# Designing a minibinder for a DUF6030 family protein

The target was a DUF6030 family protein from Gammaproteobacteria.

Target sequence: MNRNTALIFILFFSSPALAELKSTTPAQVCNLMIEAGLSTGGWKNHYDQEFGCSSPYKDIGSALPLPNNLAFYAEGNRDSVKSVKLVLNVNDRSTASSANKQLQKAAAILFQKITSEKIPQPIMNAIINGKGISQKAGISQVEVIRDNWPTGKGYEIKIVIK

Starting binder: MSEEIKEKLKRINKRNPAVLERLREVRKALKEGKISKEEADIIIELLAEMHANMVGMPLETLKELFKILVEVFTDEEFEEVWDEVNG

Folding the sequences together gives this model.
Amino acid sequence: MNRNTALIFILFFSSPALAELKSTTPAQVCNLMIEAGLSTGGWKNHYDQEFGCSSPYKDIGSALPLPNNLAFYAEGNRDSVKSVKLVLNVNDRSTASSANKQLQKAAAILFQKITSEKIPQPIMNAIINGKGISQKAGISQVEVIRDNWPTGKGYEIKIVIK
Amino acid sequence: MSEEIKEKLKRINKRNPAVLERLREVRKALKEGKISKEEADIIIELLAEMHANMVGMPLETLKELFKILVEVFTDEEFEEVWDEVNG
């Protein structure tokens, strides 16, 4: 009698919590940031079958001639969102810290809603410090991009989740 | 000529879709007398700064493009560009 008794243990691989897009449905993604004051005008063909939705600039403070501001965008094809973005424009350096905190809050909300995970600390640190970083989070690529304007009077911090 | 402007704005809008909305706001404020032409020119410069590196266009080129949209176009011309770029 030559039977190996194999105990078949069903290994419960709890799937690692992957930082990937939770939903790619355009209508759902375009509405993710309404409660943060970043509603969009709906999913439309922006250019040559590149679809997207965008919020207006949300002003942070009242600096003249142009306040700091924040915007939300999503991009993809007709049926599926491929990336989402948050963009902070710092037009008034004297209130940059306050504007950056608004970006931190929006990024945490967006990351939770789009990936179902807490924003990774390296990404949050890059946002806080206004520095670039690129890293994978599961199958998603997350970037923080700092872009200084040509005159040095201001800059942009952009967060892209693909 | 109008087609060249539309092409440039489509490229900018792809990168930062909110730019035309802000230009529309500046145009409205200028026409309502809530800001002066000098103030509008300063805002236009800042908006051009926000996009120059991103779209790979010279700052002075973007300033002139945005100035045309805010200060030169009629309402009909602006809305035609708006509709085409955002439609």

Every structure and outcome described here came from computational prediction, not laboratory measurement.

## Contacts along the binder's first three helices

Step 1 changed the binder's glutamate 45 to proline, in helix 3, where the glutamate had grazed the target's Lys153. The variant was predicted to bind more loosely than the baseline, the best design so far, which was still the starting binder. It could not be placed reliably on the target. Proline lacks a backbone NH and may have distorted the helix.

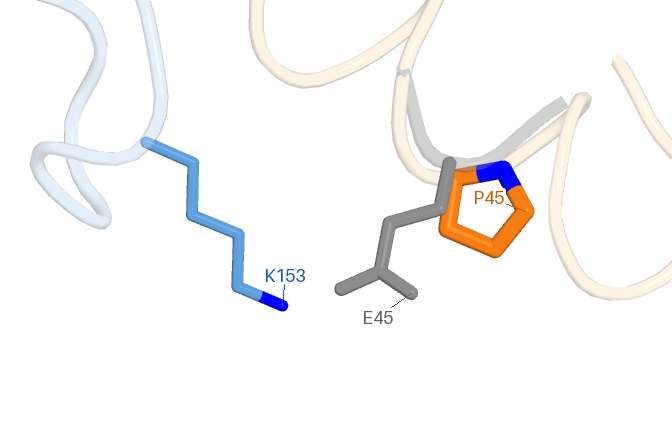
Glutamate 45 to proline, laid onto the earlier pose near the target's Lys153, with the old side chain gray, the new one orange and target residues blue. Dashes in these pictures mark polar contacts in a single prediction; the text goes by what most predictions agree on, which may be fewer bonds.

Step 2 changed glutamate 7 to tryptophan in helix 1, where the glutamate had hydrogen-bonded to the target's Tyr47. This reduced predicted binding, and the change was dropped. The binding geometry became uncertain, but a bulky ring may have been a poor substitute for a polar hydrogen-bond acceptor.

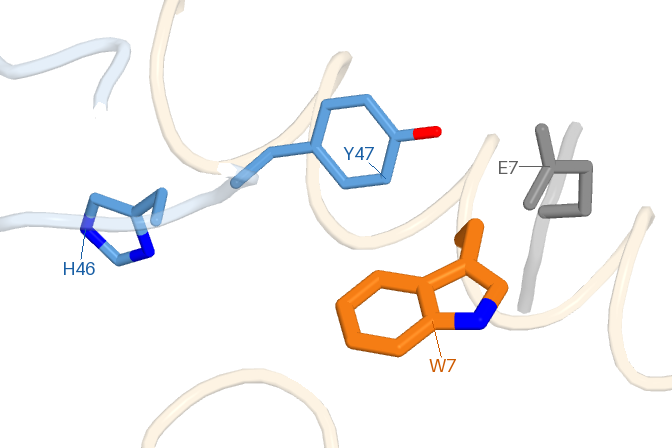
Glutamate 7 to tryptophan, beside the target's His46 and Tyr47.

Step 3 changed leucine 46 to lysine in helix 3 and valine 85 to methionine in helix 5. The leucine had rested against the target's Pro65 and Leu66, while the valine had brushed the target's His46. Binding was expected to decrease, so the baseline stood. No dependable arrangement emerged. A charge on a nonpolar patch was a plausible cause, though the two changes were not separated.

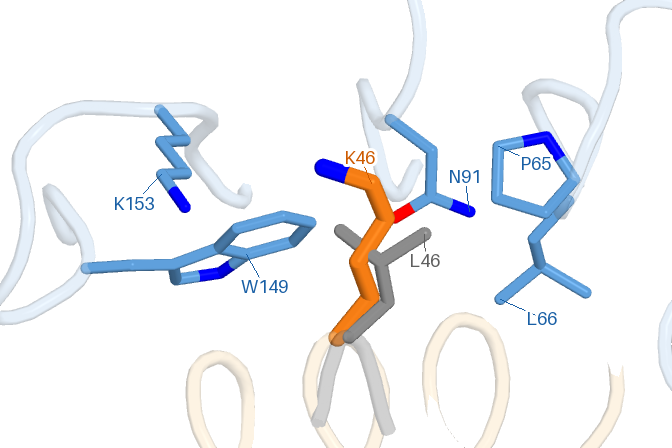
Leucine 46 to lysine, laid onto the earlier pose near the target's Pro65, Leu66 and Trp149.

Step 4 changed arginine 22 to tyrosine in helix 2 and isoleucine 43 to methionine in helix 3. The arginine had lain against the target's Tyr57 and formed a salt bridge with its Asp59; the isoleucine had touched its Pro65. This binder was predicted to stick far less tightly and was discarded. Its position was unresolved, but tyrosine could not have supplied the salt bridge, which may have contributed.

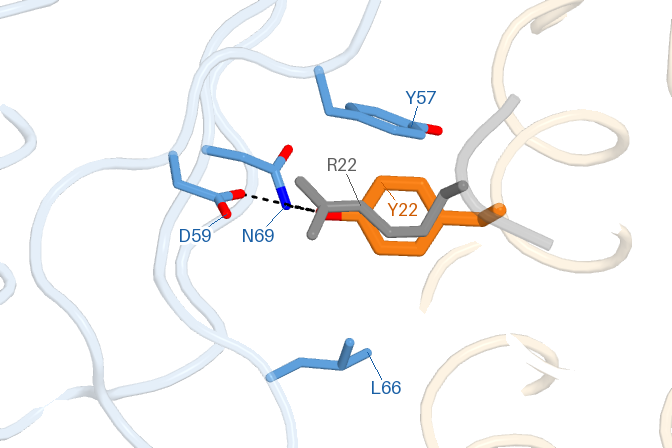
Arginine 22 to tyrosine, near the target's Tyr57 and Asp59.

Step 5 changed lysine 10 to phenylalanine, glutamate 21 to valine and asparagine 53 to tyrosine, one in each of the first three helices. Respectively, they had leaned on the target's Tyr47, grazed its Pro56 and hydrogen-bonded to its Asn148 backbone. This form was predicted to grip much less tightly and was set aside. Without a trustworthy model of the complex, the loss could not be traced to any one change.

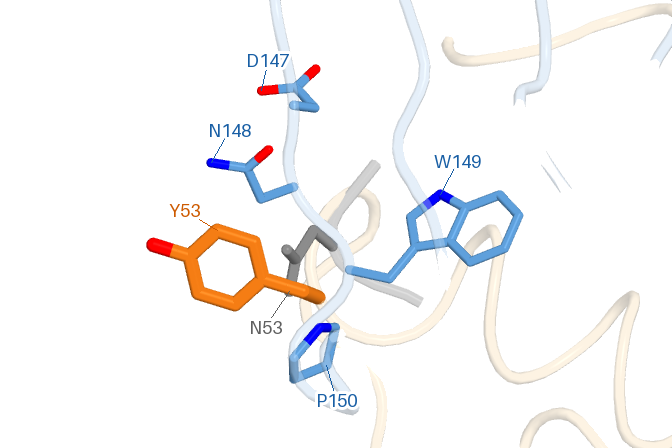
Asparagine 53 to tyrosine, beside the target's Asp147, Asn148, Trp149 and Pro150.

## Helix 3 and the target's Trp149 loop

Step 6 changed isoleucine 43 to arginine and glutamate 49 to aspartate. The isoleucine had contacted the target's Pro65, and the glutamate had sat against its Trp149 and Thr151, hydrogen-bonding to the latter. Predicted binding improved, and the variant became the baseline. The binder's Asp49 kept those contacts and added a hydrogen bond to the Thr151 backbone, while its Arg43 skimmed the target's Leu64, Pro65 and Leu66. The shorter acid may have fitted the loop well, but neither change was tested alone.

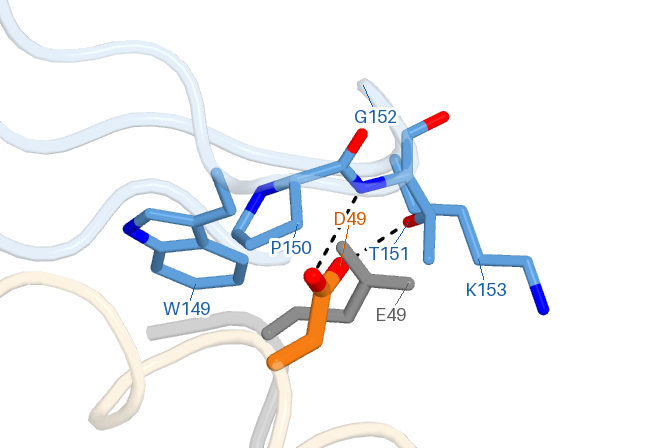
Glutamate 49 to aspartate, against the target's Trp149, Pro150 and Thr151.

Step 7 changed alanine 52 to leucine, asparagine 53 to serine and methionine 54 to glutamate. The alanine and asparagine had touched the target's Pro150, the asparagine also hydrogen-bonding to its Asp147 and Asn148 backbone; the methionine had brushed its Glu156. The variant was predicted to bind more tightly, and all three changes were carried forward.

The binder's Leu52 stayed against Pro150, and its Ser53 hydrogen-bonded to Glu156. Its Glu54 formed a salt bridge with the target's Lys85, despite the like-charged Glu75 nearby. These polar pairings plausibly helped, even though the binder's Asp49 lost its bond to the target backbone.

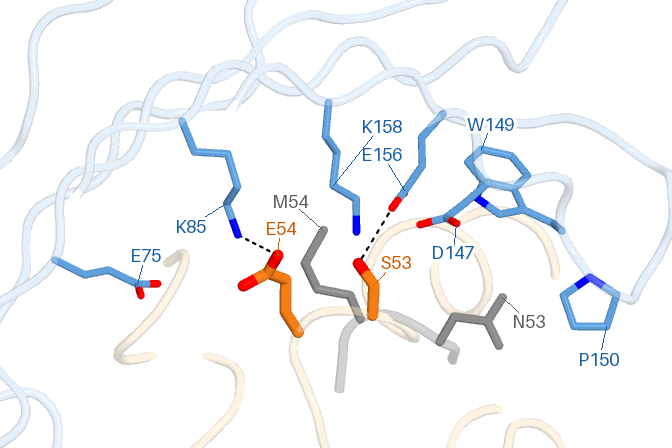
Asparagine 53 to serine and methionine 54 to glutamate, near the target's Glu75, Lys85 and Glu156.

Step 8 changed arginine 22 to glutamine and aspartate 49 to tyrosine. The arginine had engaged the target's Tyr57 and Asp59, and the aspartate its Trp149 and Thr151. The pair sharply reduced predicted binding and was not kept. No clear binding mode remained. Losing the salt bridge, crowding the loop with a ring, or both could have been responsible.

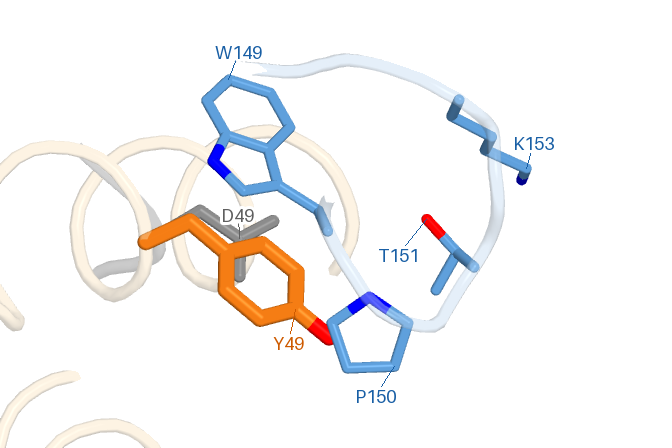
Aspartate 49 to tyrosine, beside the target's Trp149 and Thr151.

Step 9 changed glutamate 45 to glutamine, leucine 52 to proline and glutamate 54 to methionine. In this baseline, the binder's Glu45 had lain against the target's Thr151 and Lys153, forming a salt bridge with the lysine. The leucine had covered the target's Pro150, and the other glutamate had paired with its Lys85. Binding was expected to fall, and the baseline was retained.

The binder's Gln45 kept both neighbors, its Met54 met the target's Tyr73, and its Pro52 made no lasting contact. Two salt bridges had gone and a proline had entered the helix, any of which might explain the decline.

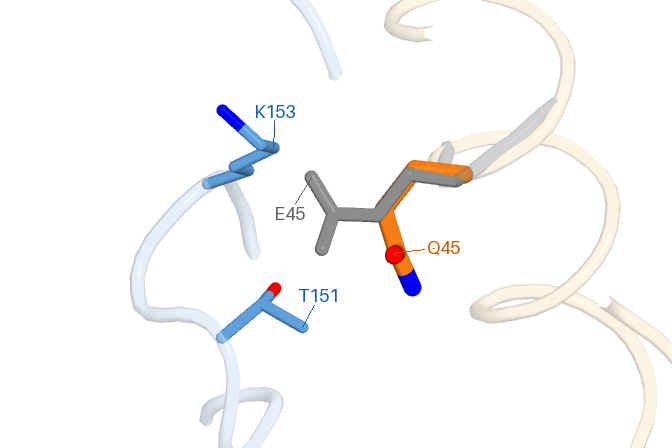
Glutamate 45 to glutamine, beside the target's Thr151 and Lys153.

Step 10 changed asparagine 16 to alanine, in the loop after helix 1, and aspartate 49 to glutamate. The asparagine had touched the target's Tyr57 and Tyr73, hydrogen-bonding to Tyr73; the aspartate had held its Trp149 and Thr151. The binder was predicted to stick about as tightly as before, so the baseline stayed. Its Ala16 only grazed the tyrosines, while its Glu49 added backbone hydrogen bonds with the target's loop. Either the effects offset each other or both were small.

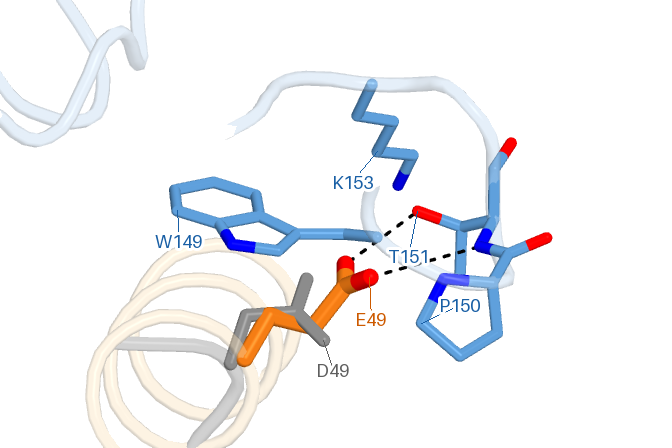
Aspartate 49 to glutamate, near the target's Trp149, Pro150 and Thr151.

Step 11 again changed asparagine 16 to alanine and aspartate 49 to glutamate, adding serine 53 to asparagine. The serine had hydrogen-bonded to the target's Glu156. This form was predicted to grip less tightly than the baseline and was dropped. The binder's Asn53 touched the target's Asp147 instead, and its Glu49 lacked the extra backbone bonds. Only position 53 differed from step 10, which suggested that the small hydroxyl side chain suited this spot better than the amide.

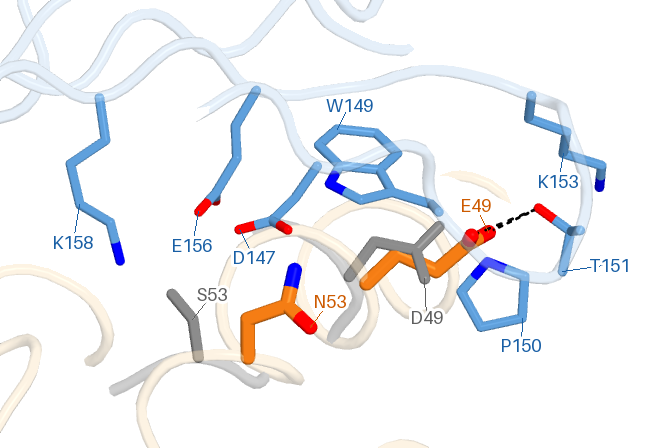
Aspartate 49 to glutamate and serine 53 to asparagine, near the target's Asp147, Thr151 and Glu156.

## Around the target's Tyr57 and Lys153

Step 12 changed asparagine 16 to aspartate, valine 19 to aspartate and arginine 22 to alanine. All three had touched the target's Tyr57, the valine only lightly; the asparagine had also bonded to its Tyr73 and the arginine to its Asp59. Predicted binding was severely compromised, and the variant was discarded.

Both new aspartates hydrogen-bonded to Tyr57, but the binder's Ala22 hardly reached it, and the salt bridge disappeared. Extra hydrogen bonds apparently could not compensate for making this patch more negative near an acidic target residue.

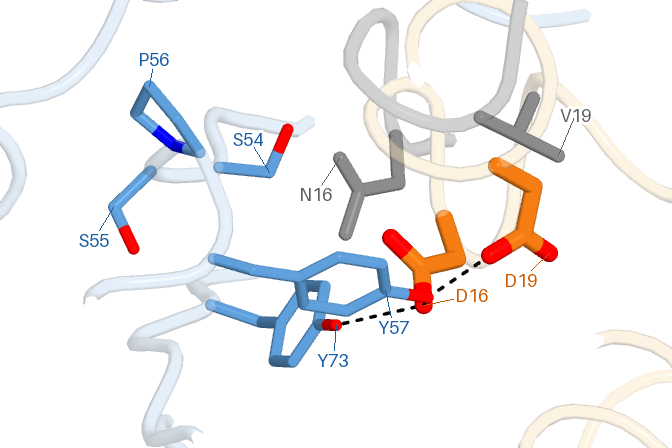
Asparagine 16 to aspartate and valine 19 to aspartate, near the target's Tyr57 and Tyr73.

Step 13 changed arginine 11 to lysine in helix 1 and methionine 50 to glutamate in helix 3. The arginine had rested on the target's Tyr47, and the methionine had nestled among its Tyr57, Asn89 and Trp149. The variant was predicted to be far looser and was not adopted. Its placement was uncertain. Burying a charge between aromatic rings seemed the likelier cause, though the lysine could not be excluded.

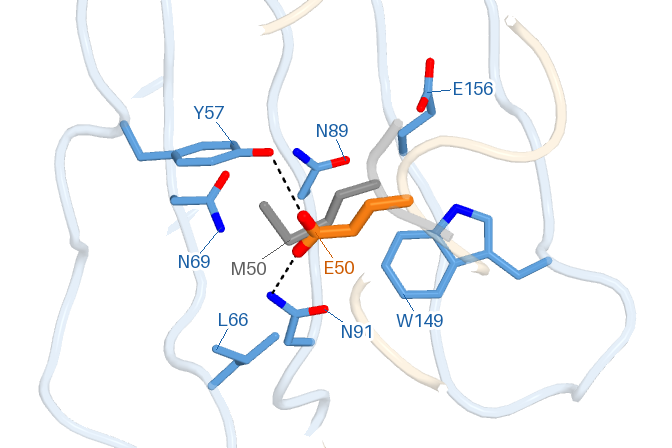
Methionine 50 to glutamate, among the target's Tyr57, Asn89 and Trp149.

Step 14 changed glutamate 45 to lysine and, in helix 4, leucine 59 to lysine. The glutamate had paired with the target's Lys153, and the leucine had contacted its Pro150. Together they greatly reduced predicted binding, leaving the baseline in place. No convincing complex was obtained. One lysine may have repelled Lys153, while the other may have spoiled a nonpolar contact.

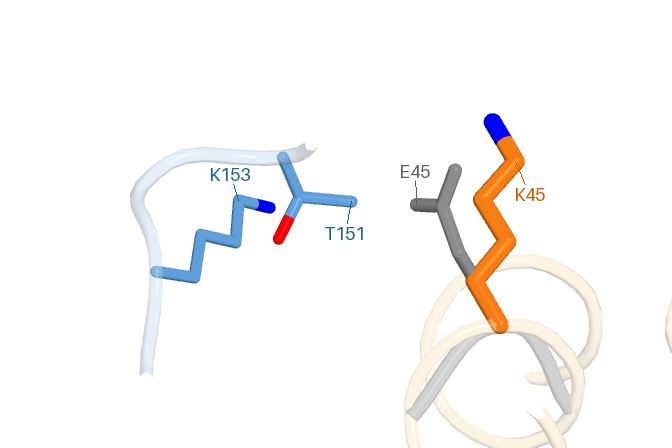
Glutamate 45 to lysine, beside the target's Thr151 and Lys153.

Step 15 changed histidine 51 to glycine and glutamate 54 to methionine, both in helix 3. The histidine had touched and hydrogen-bonded to the target's Tyr57, and the glutamate had bridged to its Lys85. Binding was expected to drop steeply, and neither change was kept. The binder had no well-defined position. Glycine may have left a cavity and loosened the helix, while methionine could not sustain the salt bridge.

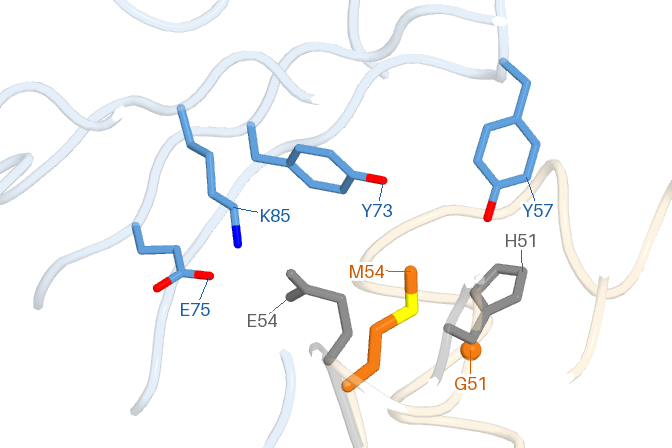
Histidine 51 to glycine and glutamate 54 to methionine, laid onto the earlier pose near the target's Tyr57, Glu75 and Lys85.

Step 16 changed histidine 51 to phenylalanine alone, at the same contact with the target's Tyr57. The binder was predicted to stick far more tightly and became the baseline. Its Phe51 gave up the hydrogen bond and only brushed Tyr57, so direct contacts did not explain the gain. Elsewhere, the binder's Arg15 gained a hydrogen bond to the target's His46 and lay against that residue and Tyr73. The nonpolar ring may have improved the binder's own packing and shifted how it sat.

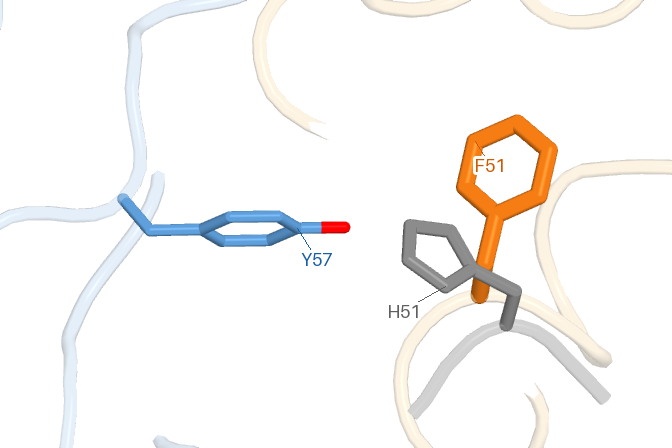
Histidine 51 to phenylalanine, beside the target's Tyr57.

## What the target asked of a binder

The best design came from step 16 and combined its change with those of steps 6 and 7. It had a confidently modelled interface and was predicted to bind far better than the starting binder.

Final binder: MSEEIKEKLKRINKRNPAVLERLREVRKALKEGKISKEEADIRIELLADMFLSEVGMPLETLKELFKILVEVFTDEEFEEVWDEVNG

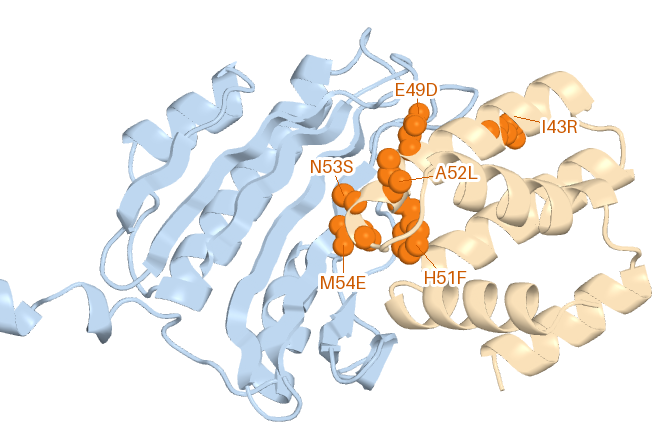
The whole final complex, with the target pale blue, the binder pale orange and side chains that differ from the start as orange spheres.

The predictions favored a nonpolar center. The binder's Ile42, Leu46 and Leu47 covered the target's Pro65 and Leu66 patch, its Met50 sat between the target's Tyr57 and Trp149, and its Leu52 and Leu59 met the target's Pro150. The clearest single gain came from phenylalanine at binder position 51.

Around that center, they favored matched polar groups: the binder's Arg22 opposite the target's Asp59, Glu54 opposite Lys85, Glu45 near Lys153 and a small Ser53 bonded to Glu156. Either acid appeared workable at binder position 49, beside the target's Thr151. The binder's Arg15 and Asn16 engaged the target's Tyr73, with Arg15 also reaching its His46 and Glu75.

The predictions disfavored proline or glycine in helix 3, charges at binder positions 46, 50 and 59, bulky rings at 7, 49 and 53, and replacement of the binder's Arg22, Glu45 or Glu54. Most of these warnings came from combined changes, so they were less certain for any single position.